# Mutating a helical minibinder against a DUF4326 domain-containing protein

A tyrosine stands out on one helix of this site, offering a binder both an aromatic ring to lean on and a hydroxyl to hydrogen bond with. Around it, the target, a DUF4326 domain-containing protein, mixes aliphatic patches with charged side chains. Every structure and every change in binding described here was predicted by computation, and none was measured.

Target sequence: MNRCRAVNLNKEPCDVVVMRPSKWGNPFPLRREEDREVVLDKYKNWLTEQIRTGNLTREDFKELEGKRLGCCCKPKLCHADILSYVANKLFEPSLDKLFDI

Starting binder: MSPIERRIKALKDALTRYALRWGLNAARLEHEENSPSRNSPDGRRKKRHYRREIAFNLRMMEETIAEILRLQRML

Structure prediction before any mutation:
């Protein structure tokens, strides 16, 4: 089974688009490159809240399992990278069904 | 919901938070390892920080999982 990974949709095929207006989209605009780390921290906090409130669920994350996640930011670090790592962690056999998502 | 079930719910919420913090730092570490700055003093400092965060959150996930499983056996 292929692991979930972020891809630049302008450079290779993707299975799921994770840019706005997708439910996975990063609502925090990156205005300056030096803000990238802060913006990604904000995205992580936002994603945590979406999960806590039930706006994003385990079934939603299941859609990402094994998929190429399309954004236009790569090779720069972006929210799709966070999503890929989290999706791969959530569906490890030892952790399956233990996460509240 | 019983007290045990409430504790399991809270632990699952915490597990989710640890996993997301882990994912952020894992992504940051991979990115820095593929950056021109990876061997600079600043790059090495960032990688040390990300590695510490990854290790901490993995330990917390493991401990949280063990406690959830222990509590589930009491149901």
């Amino acid at each position: 089974m292929n692991r979930c990974r972020a891809v630049n949709l302008n450079k290779e095929p993707c299975d799921v688009v994770v840019m706005r207006p997708s439910k996975w989209g990063n609502p925090f605009p990156l205005r300056r490159e030096e803000d990238r780390e802060v913006v990604l921290d904000k995205y992580k906090n936002w994603l945590t809240e979406q999960i806590r409130t039930g706006n994003l669920t385990r079934e939603d994350f299941k859609e990402l399992e094994g998929k190429r996640l399309g954004c236009c930011c790569k090779p720069k670090l972006c929210h799709a990278d966070i999503l890929s790592y989290v999706a791969n962690k959530l569906f490890e056999p030892s952790l399956d069904k233990l996460f509240d998502i | 919901m019983s007290p045990i079930e409430r504790r399991i719910k809270a632990l699952k919420d915490a597990l989710t938070r640890y996993a997301l913090r882990w994912g952020l730092n894992a992504a940051r570490l991979e990115h820095e390892e593929n950056s021109p700055s990876r061997n600079s003093p600043d790059g090495r400092r960032k990688k040390r920080h990300y590695r510490r965060e990854i290790a901490f959150n993995l330990r917390m996930m493991e401990e949280t999982i063990a406690e959830i499983l222990r509590l589930q056996r009491m149901l």

The 75-residue binder laid its first helix across that tyrosine, target Tyr85, while its second helix added a few contacts. Each trial was made on the template, meaning the best design up to that point, and compared with it.

## Trial 1: Leu20 to Thr

Binder Leu20, midway along the first helix, sat among target Lys44, Leu47, Thr48, Ile51 and Val86. With Thr in its place, computed binding went down sharply, and no reliable pose emerged. A shorter, more polar side chain probably gave up packing that this template depended on.

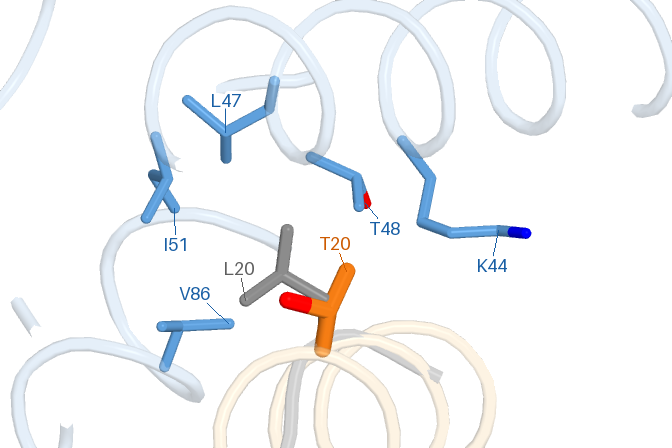
Leu20 to Thr, overlaid on the earlier pose, with the old side chain gray, the new one orange, and target Lys44, Leu47, Thr48, Ile51 and Val86 blue. Each close-up shows one of several predicted models, with close polar atoms joined by dashes; only those that persist from model to model count as bonds in the text.

## Trial 2: Pro41 to Arg

Pro41, in the binder's second helix, had no lasting contact with the target. The Arg variant scored about level with the template and was not kept. Arg found no partner either, presumably being too far from the interface.

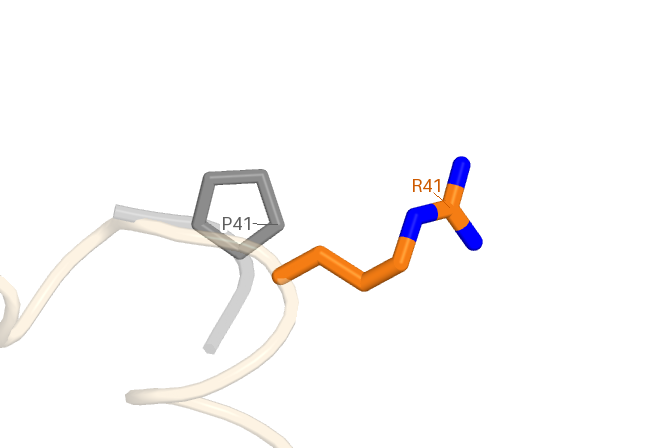
Pro41 to Arg, with no target residue near enough to draw.

## Trial 3: Leu20 to Phe and Ala27 to Glu

This pair put Phe where binder Leu20 met the patch around target Leu47 and Ile51, and Glu where binder Ala27 lay against target Asp81 and Tyr85. Predicted affinity decreased steeply, and the binder could not be placed with confidence. The ring may have been too bulky, or Glu may have been crowded and repelled by Asp81; the trial did not separate the two.

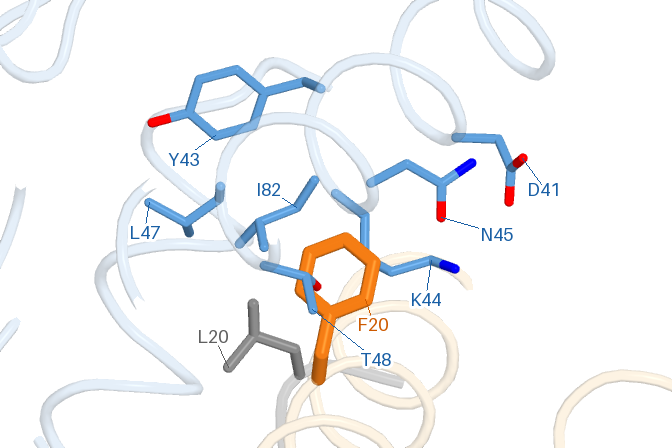
Leu20 to Phe, overlaid on the earlier pose, among target residues including Lys44, Leu47, Thr48 and Ile82.

## Trial 4: His31 to Trp

Binder His31 rested on Lys76 and Leu77 in a target loop. The Trp variant was expected to be a weaker binder. Trp kept Leu77 but traded Lys76 for target Arg36. Elsewhere, binder Glu30 stopped packing against target Tyr85, while binder Leu69 gained contact with target Leu98. The larger ring may have nudged the helix out of its better fit.

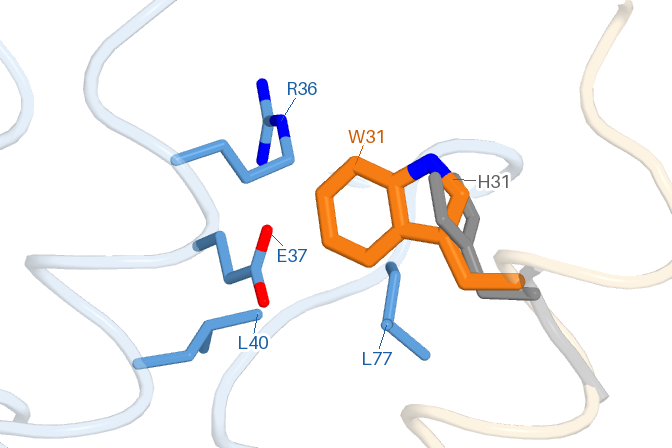
His31 to Trp near target Arg36, Glu37, Leu40 and Leu77, with the old binder overlaid on the new pose.

## Trial 5: Lys12 to Tyr

Binder Lys12 lay against Leu98 and Asp100, near the target's C-terminus. Mutating it to Tyr decreased predicted affinity. Tyr touched target Arg58 and Leu98 and hydrogen bonded to the Leu98 backbone. Binder Leu15 and Leu24 lost some hydrophobic contact, Arg28 replaced Lys46 as the binder's salt bridge to target Glu37, and binder Arg17 approached the similarly charged target Arg52. Those wider shifts plausibly outweighed the local gain.

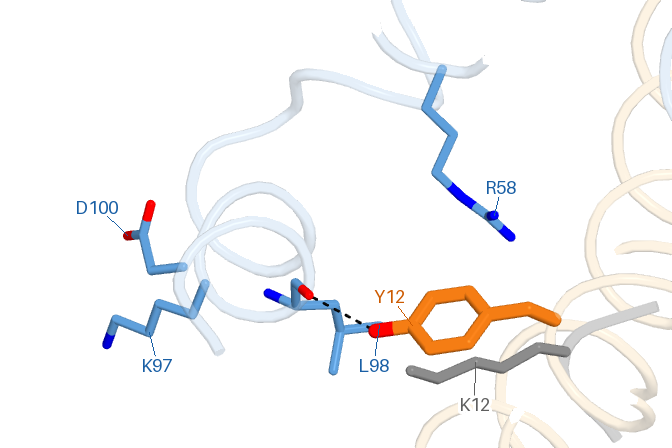
Lys12 to Tyr, with target Arg58, Lys97, Leu98 and Asp100.

## Trial 6: Leu69 to Asp

Leu69, late in the binder's second helix, only grazed target Leu98. With Asp there, computed binding went up by a large margin, and this variant became the template. Asp69 formed a salt bridge with target Lys97. Turning an underused hydrophobic residue into a charge partner apparently mattered more than the accompanying losses: binder Leu24 left target Leu40, and binder Lys46 gave up its salt bridge to target Glu37.

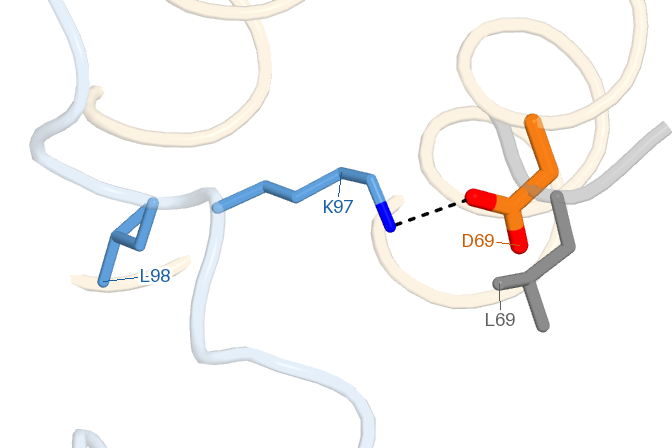
Leu69 to Asp, beside target Lys97 and Leu98.

## Trial 7: Asp13 to Leu

In the new template, binder Asp13 leaned on target Arg52. Changing it to Leu left predicted affinity essentially unchanged, so Asp stayed. Leu touched the same arginine, suggesting that this contact did not depend much on a negative charge.

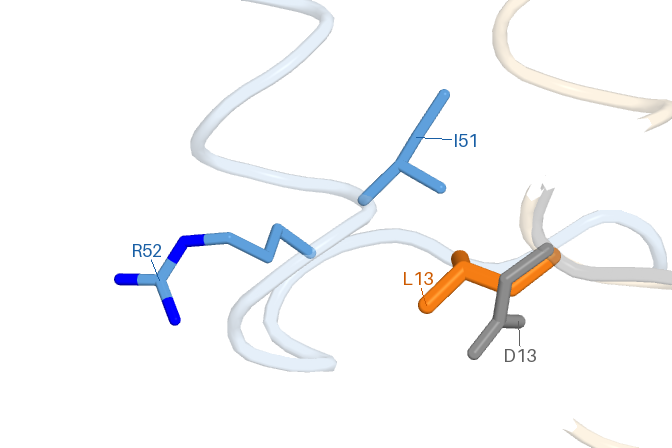
Asp13 to Leu near target Ile51 and Arg52, with the old binder overlaid on the new pose.

## Trial 8: Arg28 to Asn

Binder Arg28 hydrogen bonded to the backbone of target Glu37 and formed a salt bridge with target Asp41. The Asn variant scored far below the template. The binder adopted a different pose, with Asn28 against target Lys44. Short and neutral, Asn probably could not hold the acidic patch that Arg had reached.

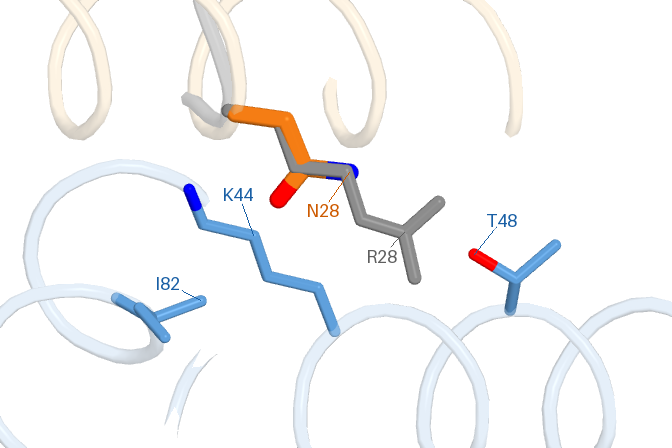
Arg28 to Asn near target Lys44, Thr48 and Ile82, with the old binder overlaid on the new pose.

## Trial 9: Leu20 to Thr and Lys46 to Ala

Binder Leu20 now contacted target Leu47, Thr48, Ile51 and Val86, while Lys46 on the binder's second helix just brushed target Glu37. With Thr and Ala in their places, predicted affinity increased greatly, and both mutations entered the template.

Thr20 hydrogen bonded to target Thr48 and packed against it, Lys44 and Val86; Ala46 made no consistent contact. Binder Lys12 also gained a hydrogen bond to the backbone of target Lys97, binder Ala27 reached target Ile82, and binder Arg28 formed a salt bridge with Glu37.

Thr carries both a methyl and a hydroxyl, which could suit this partly polar patch. Yet the same mutation alone had sharply lowered computed binding in trial 1. Its effect may have depended on Asp69 or Ala46, or Ala46 may have supplied the gain, so neither mutation could be credited separately.

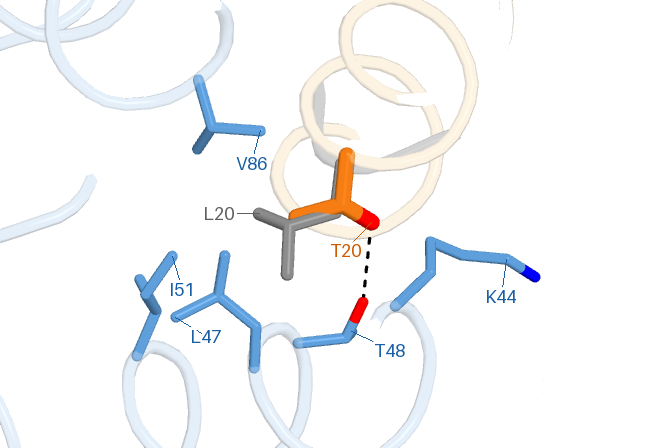
Leu20 to Thr, with target Lys44, Leu47, Thr48, Ile51 and Val86.

## Trial 10: Ile65 to Arg

Ile65, on the binder's second helix, nestled against target Ser94, Leu95 and Lys97. The Arg variant was expected to be a much weaker binder. Arg hydrogen bonded to the Ser94 backbone but lost Leu95 and brought its positive charge close to Lys97, whose backbone bond to binder Lys12 disappeared. Repulsion and poorer hydrophobic packing were the likely costs.

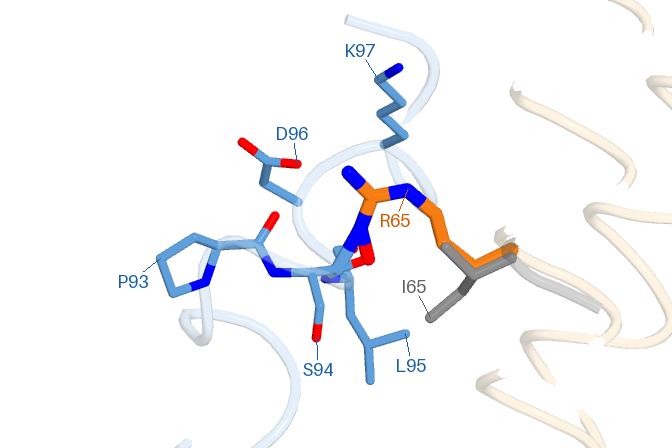
Ile65 to Arg, beside the target stretch from Pro93 to Lys97.

## Trial 11: Asp13 to Glu and Ala27 to Gln

Both mutations lengthened a binder side chain: Asp13, which touched target Arg52, and Ala27, which fitted against target Asp81, Ile82 and Tyr85. Computed binding went down a long way, leaving no trustworthy pose. Crowding by Gln27 seemed the likelier cause, since position 13 had tolerated Leu and trial 3 had also enlarged Ala27. Still, Ala27 was never mutated alone.

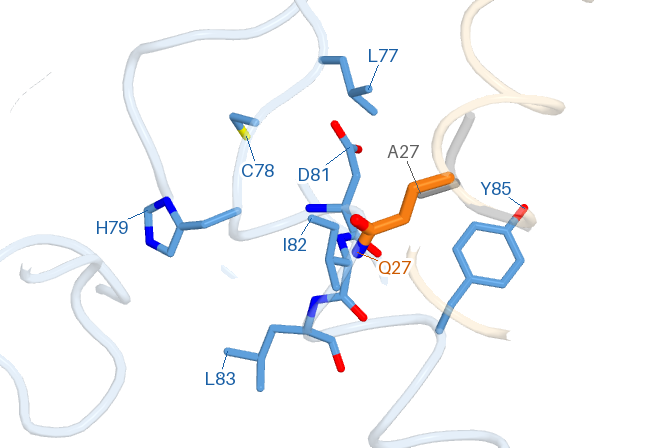
Ala27 to Gln, overlaid on the earlier pose, among target residues including Leu77, Asp81, Ile82 and Tyr85.

## Trial 12: Pro41 to Ala

Binder Pro41 still lay clear of the target. Replacing it with Ala made no appreciable difference to predicted affinity, and the template kept Pro. Like Arg before it, Ala formed no stable contact, as would be expected outside the interface.

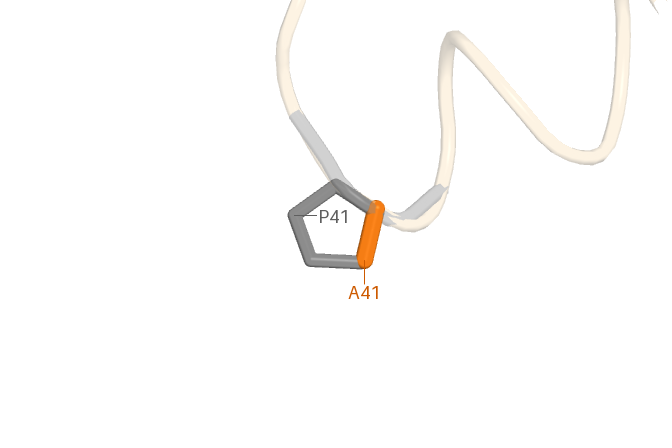
Pro41 to Ala, with no target residue within drawing range.

## Trial 13: Lys9 to Gly and Lys12 to Gly

Early in the first helix, binder Lys9 sat near the positive charge of target Arg52, and binder Lys12 hydrogen bonded to the backbone of target Lys97 and Asp100. The double Gly variant scored far below the template, and its placement was uncertain. Gly cannot make those side-chain bonds and tends to destabilize helices, so either effect could have overwhelmed any relief of repulsion.

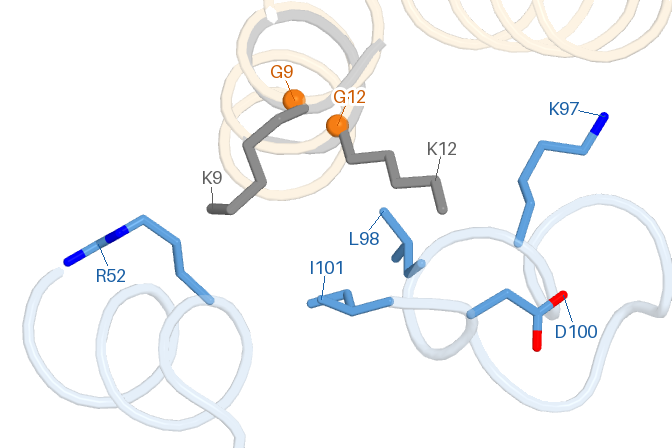
Lys9 to Gly and Lys12 to Gly, overlaid on the earlier pose, with target Arg52, Lys97, Leu98, Asp100 and Ile101.

## Trial 14: Ala19 to Ile and Met61 to Arg

Binder Ala19 scarcely reached target Val86, and Met61 on the binder's second helix lay along target Lys89. With Ile and Arg substituted, computed binding held about steady, and neither was carried forward. Ile19 contacted target Lys89, Leu90 and Leu95, while Arg61 still touched Lys89 but set a like charge beside it. Better packing and new repulsion may have cancelled, though both mutations could also have been neutral.

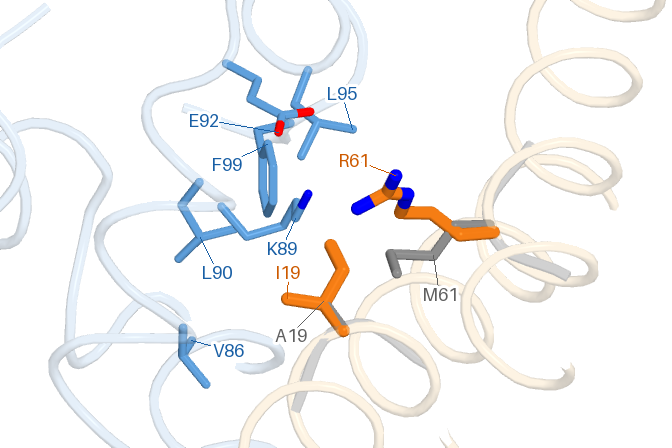
Ala19 to Ile and Met61 to Arg, with target residues including Val86, Lys89, Leu90 and Leu95.

## Trial 15: Ala19 to Leu

Here binder Ala19, with its marginal contact to target Val86, was mutated alone to Leu. Predicted affinity increased, making this variant the template. Leu19 packed against target Val86, Lys89 and Leu90, although binder Arg17 lost target Thr48 and binder Thr20 lost Val86. Leu probably filled hydrophobic space that Ala had left open. Ile had reached similar space, but its shape or the accompanying Arg61 may have prevented a gain.

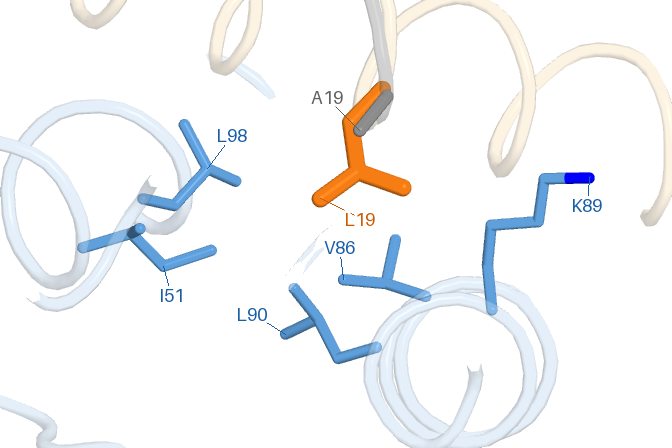
Ala19 to Leu, with target Ile51, Val86, Lys89, Leu90 and Leu98.

## Trial 16: Thr16 to Asp

Thr16, on the binder's first helix, sat against target Thr48 and Ile51. The Asp variant was expected to be a far weaker binder, and no dependable pose was found. Pressing a carboxylate against Ile51 would likely strip away its water without supplying a charge partner.

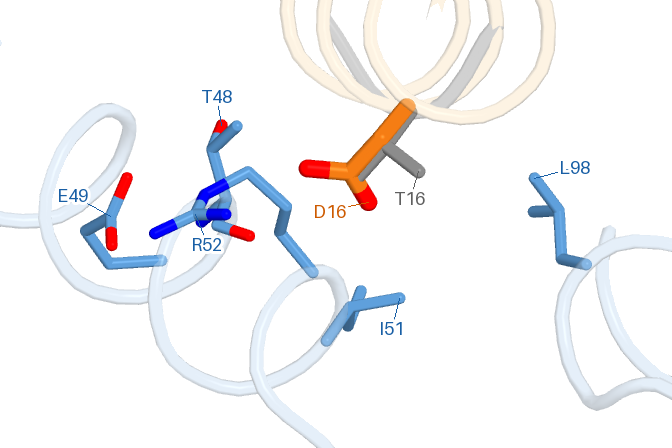
Thr16 to Asp, overlaid on the earlier pose, with target Thr48, Glu49, Ile51, Arg52 and Leu98.

## The best design

The template from trial 15 was the best overall and scored far above the starting binder. It carried Ala19 to Leu, Leu20 to Thr, Lys46 to Ala and Leu69 to Asp, and its interface was modelled with confidence.

Final sequence: MSPIERRIKALKDALTRYLTRWGLNAARLEHEENSPSRNSPDGRRAKRHYRREIAFNLRMMEETIAEIDRLQRML

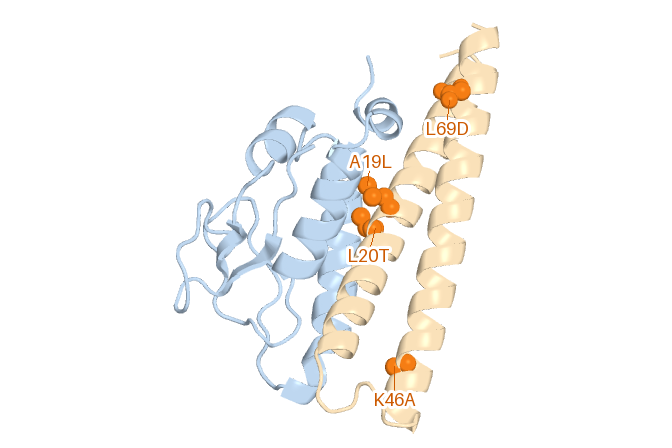
The whole final complex, with the target pale blue, the binder pale orange, and side chains that differ from the start as orange spheres.

## What this target wants from a binder

The predictions favored a first helix with closely fitted side chains in the middle: Leu at 19 against target Val86, Lys89 and Leu90, an uncharged Thr at 16 against target Thr48 and Ile51, and probably a small residue at 27. Thr at 20 offered a hydrogen bond to Thr48, but was favored only in designs that also had Ala46 and Asp69. Binder Trp22, Ala26 and Glu30 surrounded target Tyr85, and binder Leu15 and Leu24 added hydrophobic contact, though none of these was tested by mutation.

Toward the edges, the predictions favored complementary polar groups: Arg at 28 for the acidic patch at target Glu37, Lys at 12 for the backbone near the target's C-terminus, and Asp at 69 for target Lys97, with a hydrophobic Ile at 65 alongside. Position 41 appeared indifferent, and position 13 accepted Leu.

They disfavored a positive charge at 65, a negative charge at 16, a short neutral residue at 28, Tyr at 12, Trp at 31, and paired glycines at 9 and 12. Phe at 20 and longer side chains at 27 also looked worth avoiding, although that evidence came only from double mutations.